Engineer: The target is an SRPBCC domain-containing protein from a Nitrososphaerota archaeon: MDSKVQLALEGTTRRACRLLEERREGREERMSEVERSQDSLRISRVFPATRQRTFRAWTDPTELKKWWRVGKNFVLTVAEIDLRVGGGFRIGVESPSGSLHMVRGKFLEVVPPERLVYTWIAEDPNLKQIETLVTVEFLERGDGTEISLLHEKLKDGGLRESTRFGWASVIDGLATLLKG

The starting minibinder is: SKEELEDRFSEINAYLFFGMRPPSTKIYNEDGEIVPDEEAYRALIKEHLELAKKLKEMEEEEEEQ

The predicted pose of the binder on its target:
Amino acid sequence: MDSKVQLALEGTTRRACRLLEERREGREERMSEVERSQDSLRISRVFPATRQRTFRAWTDPTELKKWWRVGKNFVLTVAEIDLRVGGGFRIGVESPSGSLHMVRGKFLEVVPPERLVYTWIAEDPNLKQIETLVTVEFLERGDGTEISLLHEKLKDGGLRESTRFGWASVIDGLATLLKG
Amino acid sequence: SKEELEDRFSEINAYLFFGMRPPSTKIYNEDGEIVPDEEAYRALIKEHLELAKKLKEMEEEEEEQ
Repeated sequence: MDSKVQLALEGTTRRACRLLEERREGREERMSEVERSQDSLRISRVFPATRQRTFRAWTDPTELKKWWRVGKNFVLTVAEIDLRVGGGFRIGVESPSGSLHMVRGKFLEVVPPERLVYTWIAEDPNLKQIETLVTVEFLERGDGTEISLLHEKLKDGGLRESTRFGWASVIDGLATLLKG
Repeated sequence: SKEELEDRFSEINAYLFFGMRPPSTKIYNEDGEIVPDEEAYRALIKEHLELAKKLKEMEEEEEEQ
């Protein structure tokens, strides 16, 4: 609602005032939702597997080591998961040169086989750590499962888009596992 | 080559994906000086996005053939 509309109505009728207030409240609510989505990314994909199979692939450390990839010649060598509310996890990949890249977090929600919410924090003792939030939903789609992943608190737009490519690589790895 | 671009993209992907800020990565300019961490981080993000765009264009060209 812009000021031109408010001026045009001059606030003389109760009906007109109510409509402006209802539109303003709706816009403020939508702005809050848009602001959250601007700091977030969402990626989704359907897999030819049950929710139970897909959930296990996402949460079992031995499964993760089979499929979790960020690129050619990078290997997930650390997968530590305490799958419960308040439990922690650590995931690490090694580059071909031997560099180890680590992330950690804590589970806020664990609802097998359909939903996870956890924090996502890069491990670097020399940098201020920024906590981000990941929500993963496993939705039935016929005989398959849709993973819908929402990653929030990604305030930097360039990093947000780079992170989207990271999740896309991970999701491609999972698709390879579940096809075979 | 496309493989070299894919390898570089994957390297940056792992670096950025596992850190909201890169770990202490030392990048040197032409004068041998260490580029500040924030500037190095921004450069990696920019390179990552440029590589993604280039790889997508190469894949589209292959599909048209």

Where do they meet?

Analyst: Every structure and outcome here is computed, with nothing measured. The binder's first helix sets Phe17 and Phe18 against a largely hydrophobic target patch that includes Trp68, Val70, Val103 and Trp120. Its second helix lies along the target helix bearing Leu159, Ser162 and Phe165. Each trial is compared with the template, the best design so far.

Engineer: The first trial is E3Q. What does it do?

Analyst: Glu3, on the binder's first helix, forms a salt bridge with target Lys72. Predicted binding is about the same, and the template stays. The pose shifts and glutamine hydrogen-bonds to that lysine, suggesting the charge is dispensable.

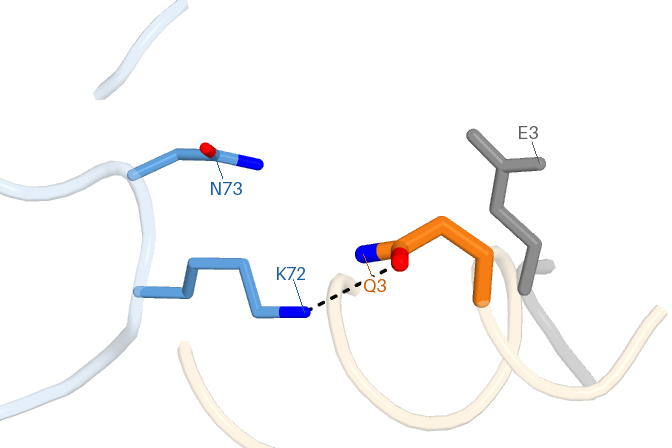
E3Q near target Lys72 and Asn73, with the old binder overlaid on the new pose, the old side chain gray, the new one orange and target residues blue. In every panel, a dashed line is a polar contact in that particular model; only those that persist from model to model count as bonds in the text.

Engineer: What about I45A, on the second helix?

Analyst: Ile45 rests against target Gly158 and Leu159. The substitution is predicted to impair binding. No reliable pose emerges, but alanine is probably too short to maintain that hydrophobic contact.

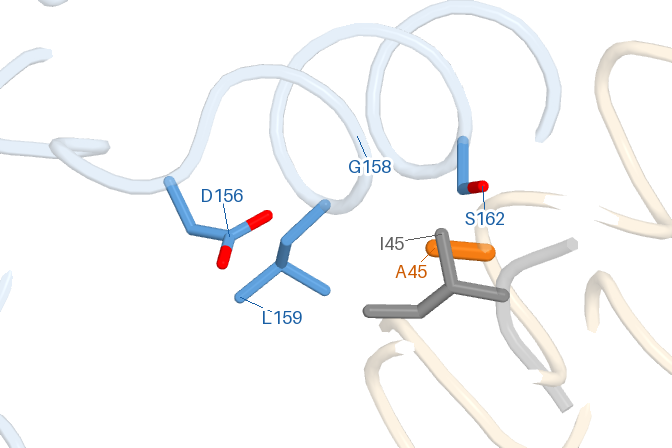
I45A beside target Gly158 and Leu159.

Engineer: And E11Q with F17Y?

Analyst: Binder Glu11 only grazes target Phe74, while Phe17 nestles among target residues including Trp68, Trp120, Trp167 and Val170. The predicted effect is negative, and the binder's placement becomes uncertain. A hydroxyl may be costly in such nonpolar surroundings, though neither substitution is tested alone.

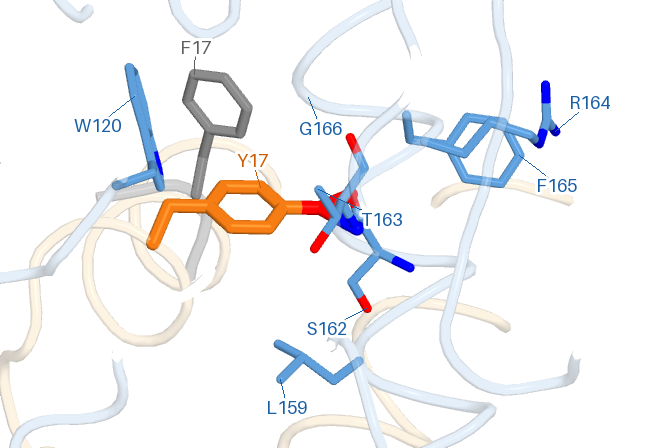
F17Y near target Trp120, Thr163 and Gly166.

Engineer: How does N13V with F18Y fare?

Analyst: Binder Asn13 touches target Phe165 and hydrogen-bonds to Ser169 and the backbones of Val70 and Gly166. Binder Phe18 contacts target Trp68, Val70 and strand residues including Val93, His101 and Val103. Predicted binding is essentially unchanged. Val13 loses the hydrogen bonds, while Tyr18 gains bonds to target Trp68 and the Glu123 backbone. Losses and gains may cancel, or both may matter little.

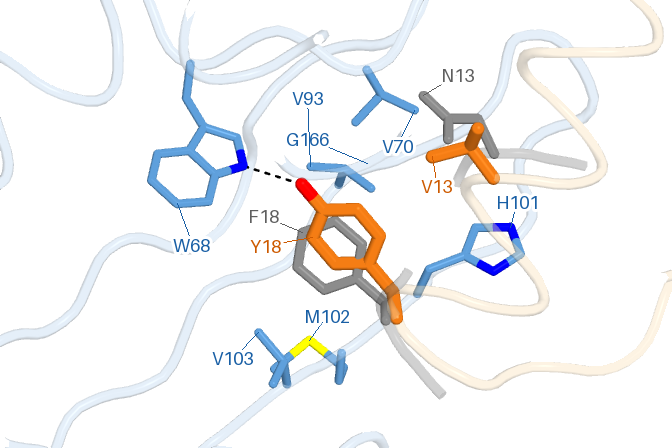
F18Y and N13V with target Trp68, Val70, His101 and Gly166.

Engineer: Suppose N13W comes with F17I.

Analyst: That replaces the same hydrogen-bonding asparagine and the ring among the target's tryptophans. Predicted binding is weaker. There is no dependable pose to inspect, so crowding at 13 and poorer filling at 17 both remain possible causes.

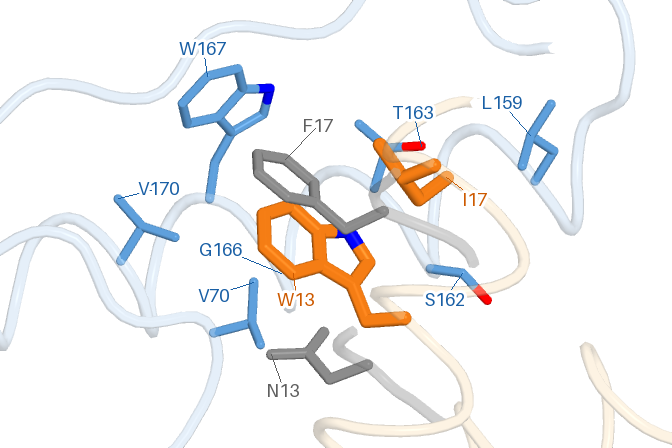
F17I and N13W with target Val70, Gly166 and Trp167.

Engineer: What happens with S10D and E64A?

Analyst: Binder Ser10 touches Gly71 in a target loop, and Glu64, near the binder's end, has no lasting contact. The modelled interface improves, and both substitutions enter the template. In a shifted pose, Asp10 touches target Gly71 and Phe74 and hydrogen-bonds to the Lys72 backbone, while binder Asn13 loses hydrogen bonds. Aspartate is a good acceptor for loop amides, making it the likelier contributor, but its effect is not isolated.

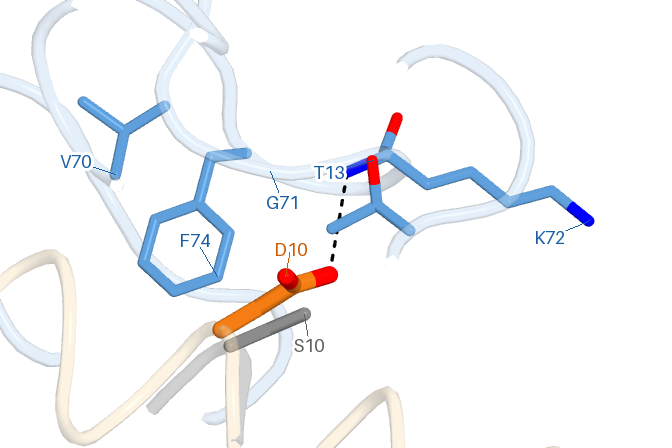
S10D by target Gly71, Lys72 and Phe74, with the old binder overlaid on the new pose.

Engineer: And N13G on that template?

Analyst: Asn13 now just leans on target Phe165. The predicted effect is positive, so glycine is carried forward. It makes no persistent contact, and the pose moves again. The contacts don't explain the gain, though removing the side chain might let the helix settle more comfortably.

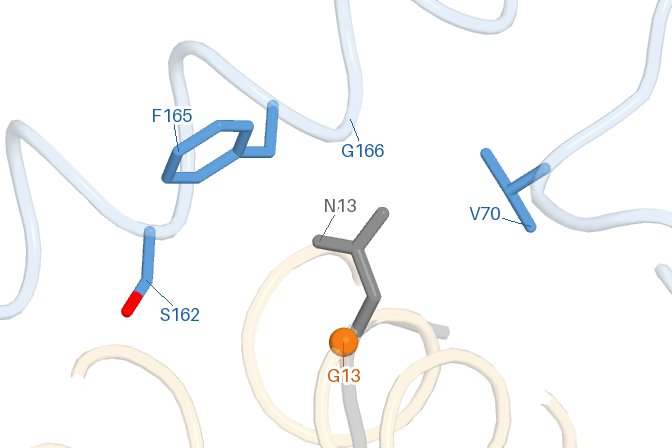
N13G near target Val70, Phe165 and Gly166.

Engineer: What about F18S with P23V?

Analyst: Phe18 lies against target Trp68, Val70 and the strands, while Pro23, in the binder's loop, has no regular partner. Predicted binding is far stronger, and both join the template. Ser18 forms a backbone-to-backbone hydrogen bond with target Ala122, and Val23 meets target Leu127. Binder Glu11 also gains hydrogen bonds to target Ser95 and His101. A small residue at 18 may permit this seating while valine adds hydrophobic contact, but the credit cannot be divided.

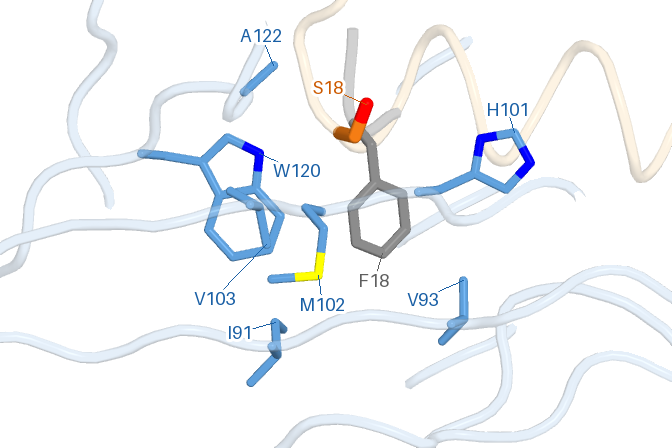
F18S with target His101, Val103, Trp120 and Ala122.

Engineer: How do E11H and P36I do together?

Analyst: Binder Glu11 hydrogen-bonds to target Ser95, Ser99 and His101, and Pro36, in the binder's loop, touches target Leu127. The modelled interface deteriorates sharply. His11 contacts target Phe74 and Ser95 without those bonds, Ile36 spreads across target Asn126 to Lys128, and the shifted binder loses its bond to Ala122. The added packing apparently cannot replace the polar network, though either substitution could be responsible.

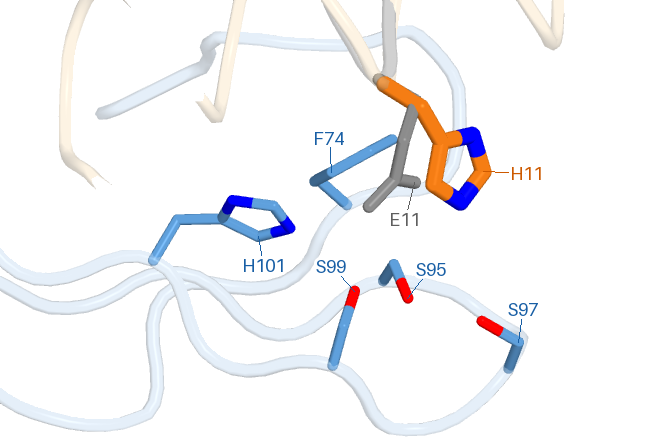
E11H among target Phe74, Ser95, Ser99 and His101.

Engineer: And E11S with I45A?

Analyst: These replace that same glutamate and the isoleucine against target Gly158 and Leu159. Predicted binding is much weaker, with no trustworthy pose. Serine may be too short to reach glutamate's partners, but I45A is unfavorable alone in the starting design, so serine's share is unclear.

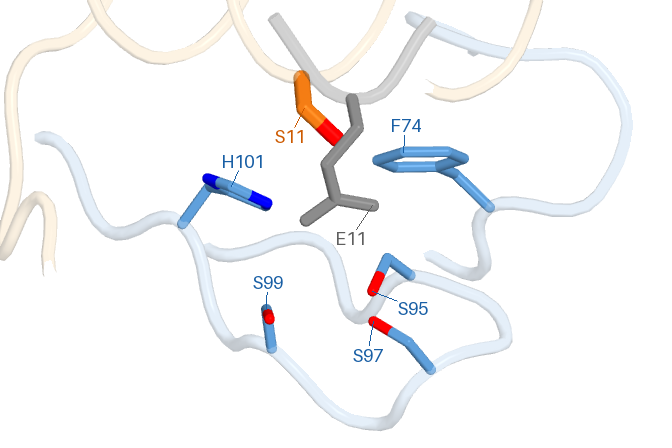
E11S near target Ser95, Ser99 and His101, with the variant overlaid on the earlier design's pose.

Engineer: What does F17Q do?

Analyst: Phe17 now sits among target Val70, Trp120, Thr163, Gly166, Trp167 and Val170. The substitution is predicted to impair binding. Glutamine keeps the backbone hydrogen bond to Trp120, but of the packing partners only Gly166 remains. This pocket seems to prefer a nonpolar ring, which also fits the tyrosine and isoleucine trials.

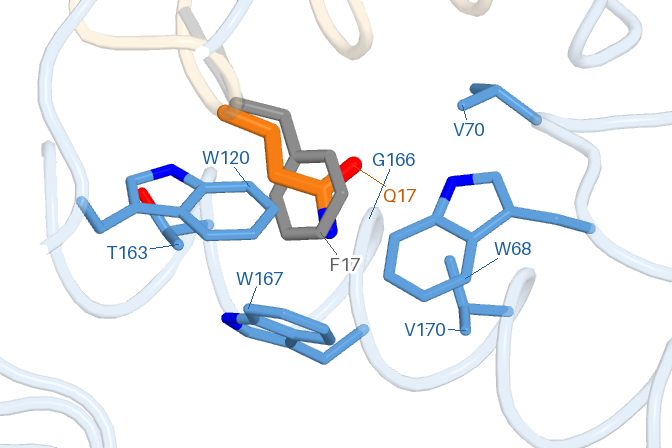
F17Q among target Val70, Trp120, Gly166 and Trp167.

Engineer: And S18V?

Analyst: Ser18 bonds through its backbone to target Ala122. The predicted effect is strongly negative. Valine engages target Trp68, Val93, His101 and Val103, and its backbone pairs with Met102 and Val103 instead. The pose shifts, and binder Glu11 loses its bonds to Ser95 and His101. Like phenylalanine, valine may draw the helix toward this hydrophobic patch at the expense of a better arrangement.

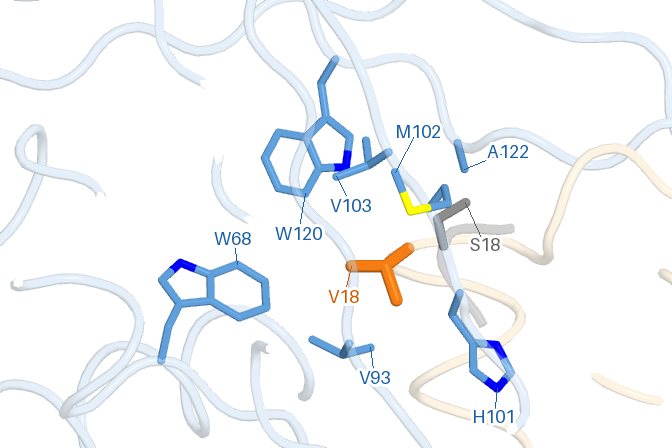
S18V with target Trp68, Val93, Val103 and Ala122.

Engineer: What about M20R, in the binder's loop?

Analyst: Met20 touches target Ala122, Asp124 and Gln129. The modelled interface holds about level, so the template keeps methionine. Arginine retains the Ala122 contact, forms a salt bridge with Asp124 and hydrogen-bonds to target His101. Neighboring binder Arg21 loses its bonds to Gln129, which may help offset those gains.

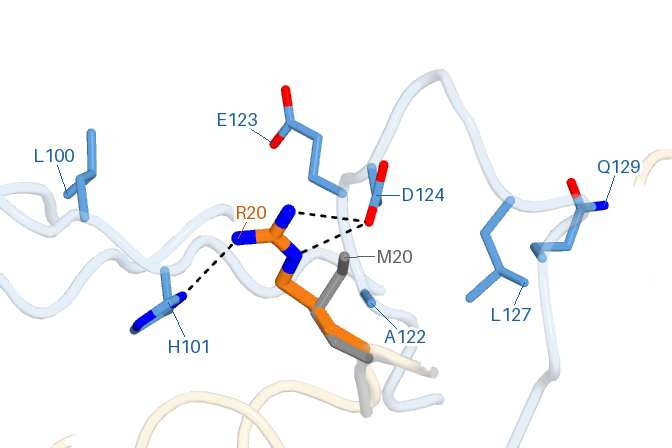
M20R beside target His101, Ala122 and Asp124.

Engineer: And M20D together with I45A?

Analyst: The template has that same methionine by target Asp124, and Ile45 against Gly158 and Leu159. Predicted binding is far weaker. The binder moves, Asp20 forms salt bridges with target Arg90 and Arg104, and Ala45 has no stable contact. Repulsion from Asp124 might encourage the move, although I45A probably contributes too. New salt bridges alone need not mean a better design.

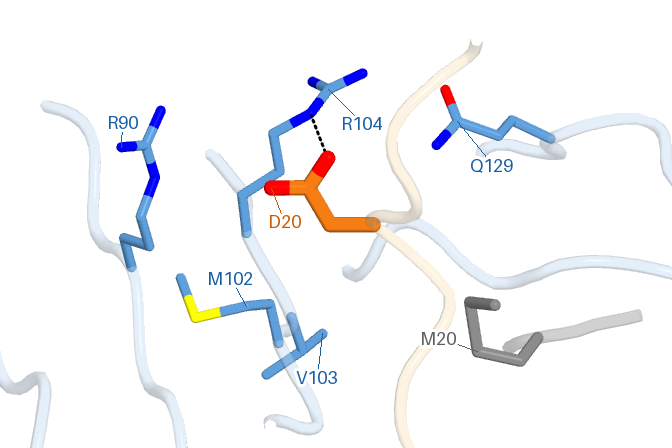
M20D near target Arg90, Met102 and Arg104, with the old binder overlaid on the new pose.

Engineer: How about S18Y with H48Y?

Analyst: Ser18 has its backbone bond to target Ala122. His48, on the binder's second helix, hydrogen-bonds to target Ser162 and lies against Phe165. The pair is predicted to impair binding severely, and the binder cannot be placed reliably. Bulk at 18 would fit the valine result, but disturbing the histidine's bond could also matter.

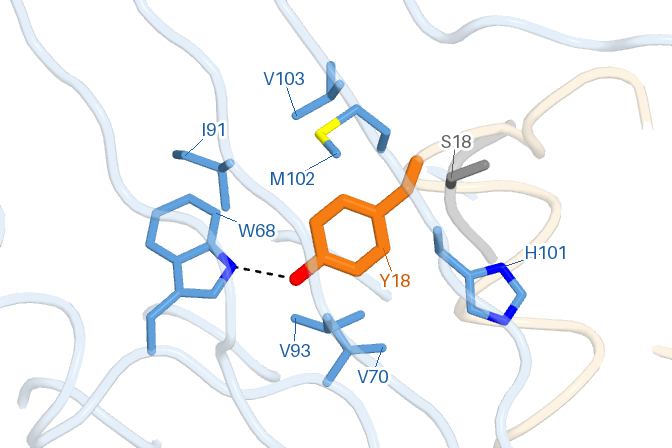
S18Y near target Trp68, Val93, His101 and Val103.

Engineer: What does L49Y do?

Analyst: Binder Leu49 fits against Gly158, Glu161, Ser162 and Phe165 on the target helix. The modelled interface deteriorates greatly. In the altered pose, tyrosine touches target Leu20 instead, and binder Ser18 loses its bond to Ala122. The longer, rigid ring probably cannot fit where leucine does.

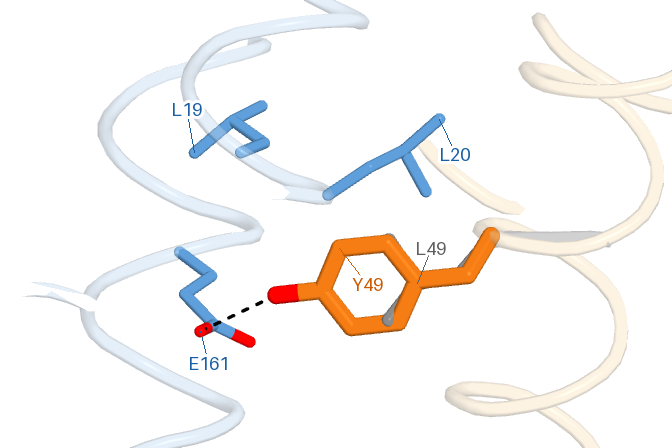
L49Y near target Leu19, Leu20 and Glu161, with the old binder overlaid on the new pose.

Engineer: And R21Q?

Analyst: Arg21, in the binder's loop, touches target Leu127 and Ile130 and hydrogen-bonds to Gln129 and the Lys128 backbone. The predicted effect is roughly neutral, and arginine stays. Glutamine preserves just the bonds to Gln129, suggesting that arginine's charge and reach are not essential.

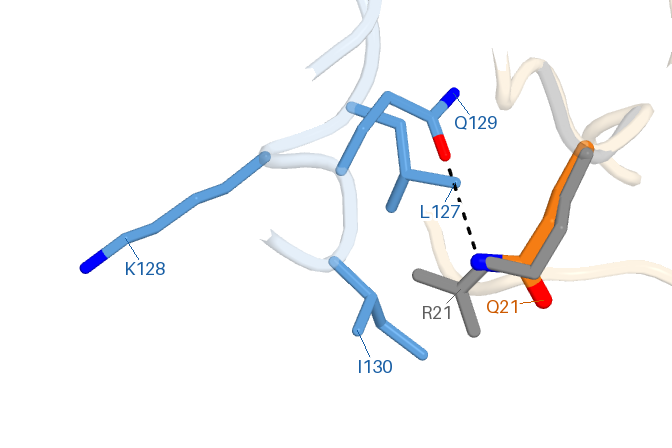
R21Q beside target Leu127, Lys128, Gln129 and Ile130.

Engineer: Which design is best overall?

Analyst: The one carrying S10D, N13G, F18S, P23V and E64A, whose interface is confidently modelled and whose predicted binding is far stronger than the start's: SKEELEDRFDEIGAYLFSGMRPVSTKIYNEDGEIVPDEEAYRALIKEHLELAKKLKEMEEEEEAQ

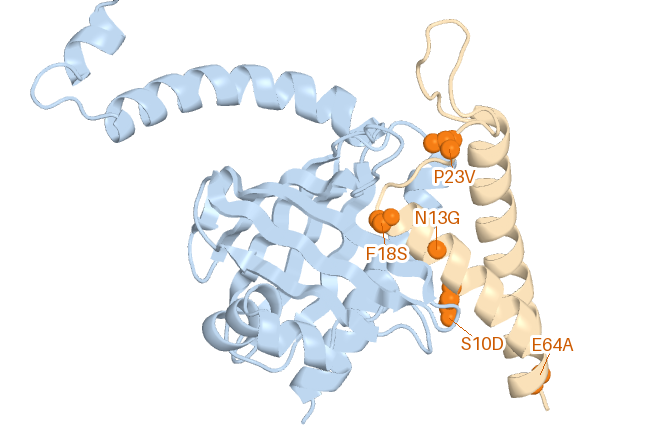
The whole final complex, with the target pale blue, the binder pale orange and side chains that differ from the start as orange spheres.

Engineer: So what does this target want from a binder?

Analyst: The predictions favor phenylalanine at binder position 17, in the pocket by target Trp120 and Trp167, and aliphatic Ile45 and Leu49 against the target helix, alongside His48. They favor small residues around that phenylalanine, with glycine at 13 and serine at 18. On the less direct evidence of paired substitutions, they also favor hydrogen-bond acceptors, Asp10 for the target's Lys72 backbone and Glu11 for Ser95, Ser99 and His101, plus Val23 against target Leu127.

Binder positions 3 and 21 tolerate glutamine, and 20 tolerates arginine. The predictions argue against a polar side chain at 17, a larger hydrophobic one at 18, trimming 45 to alanine or enlarging 49 to tyrosine.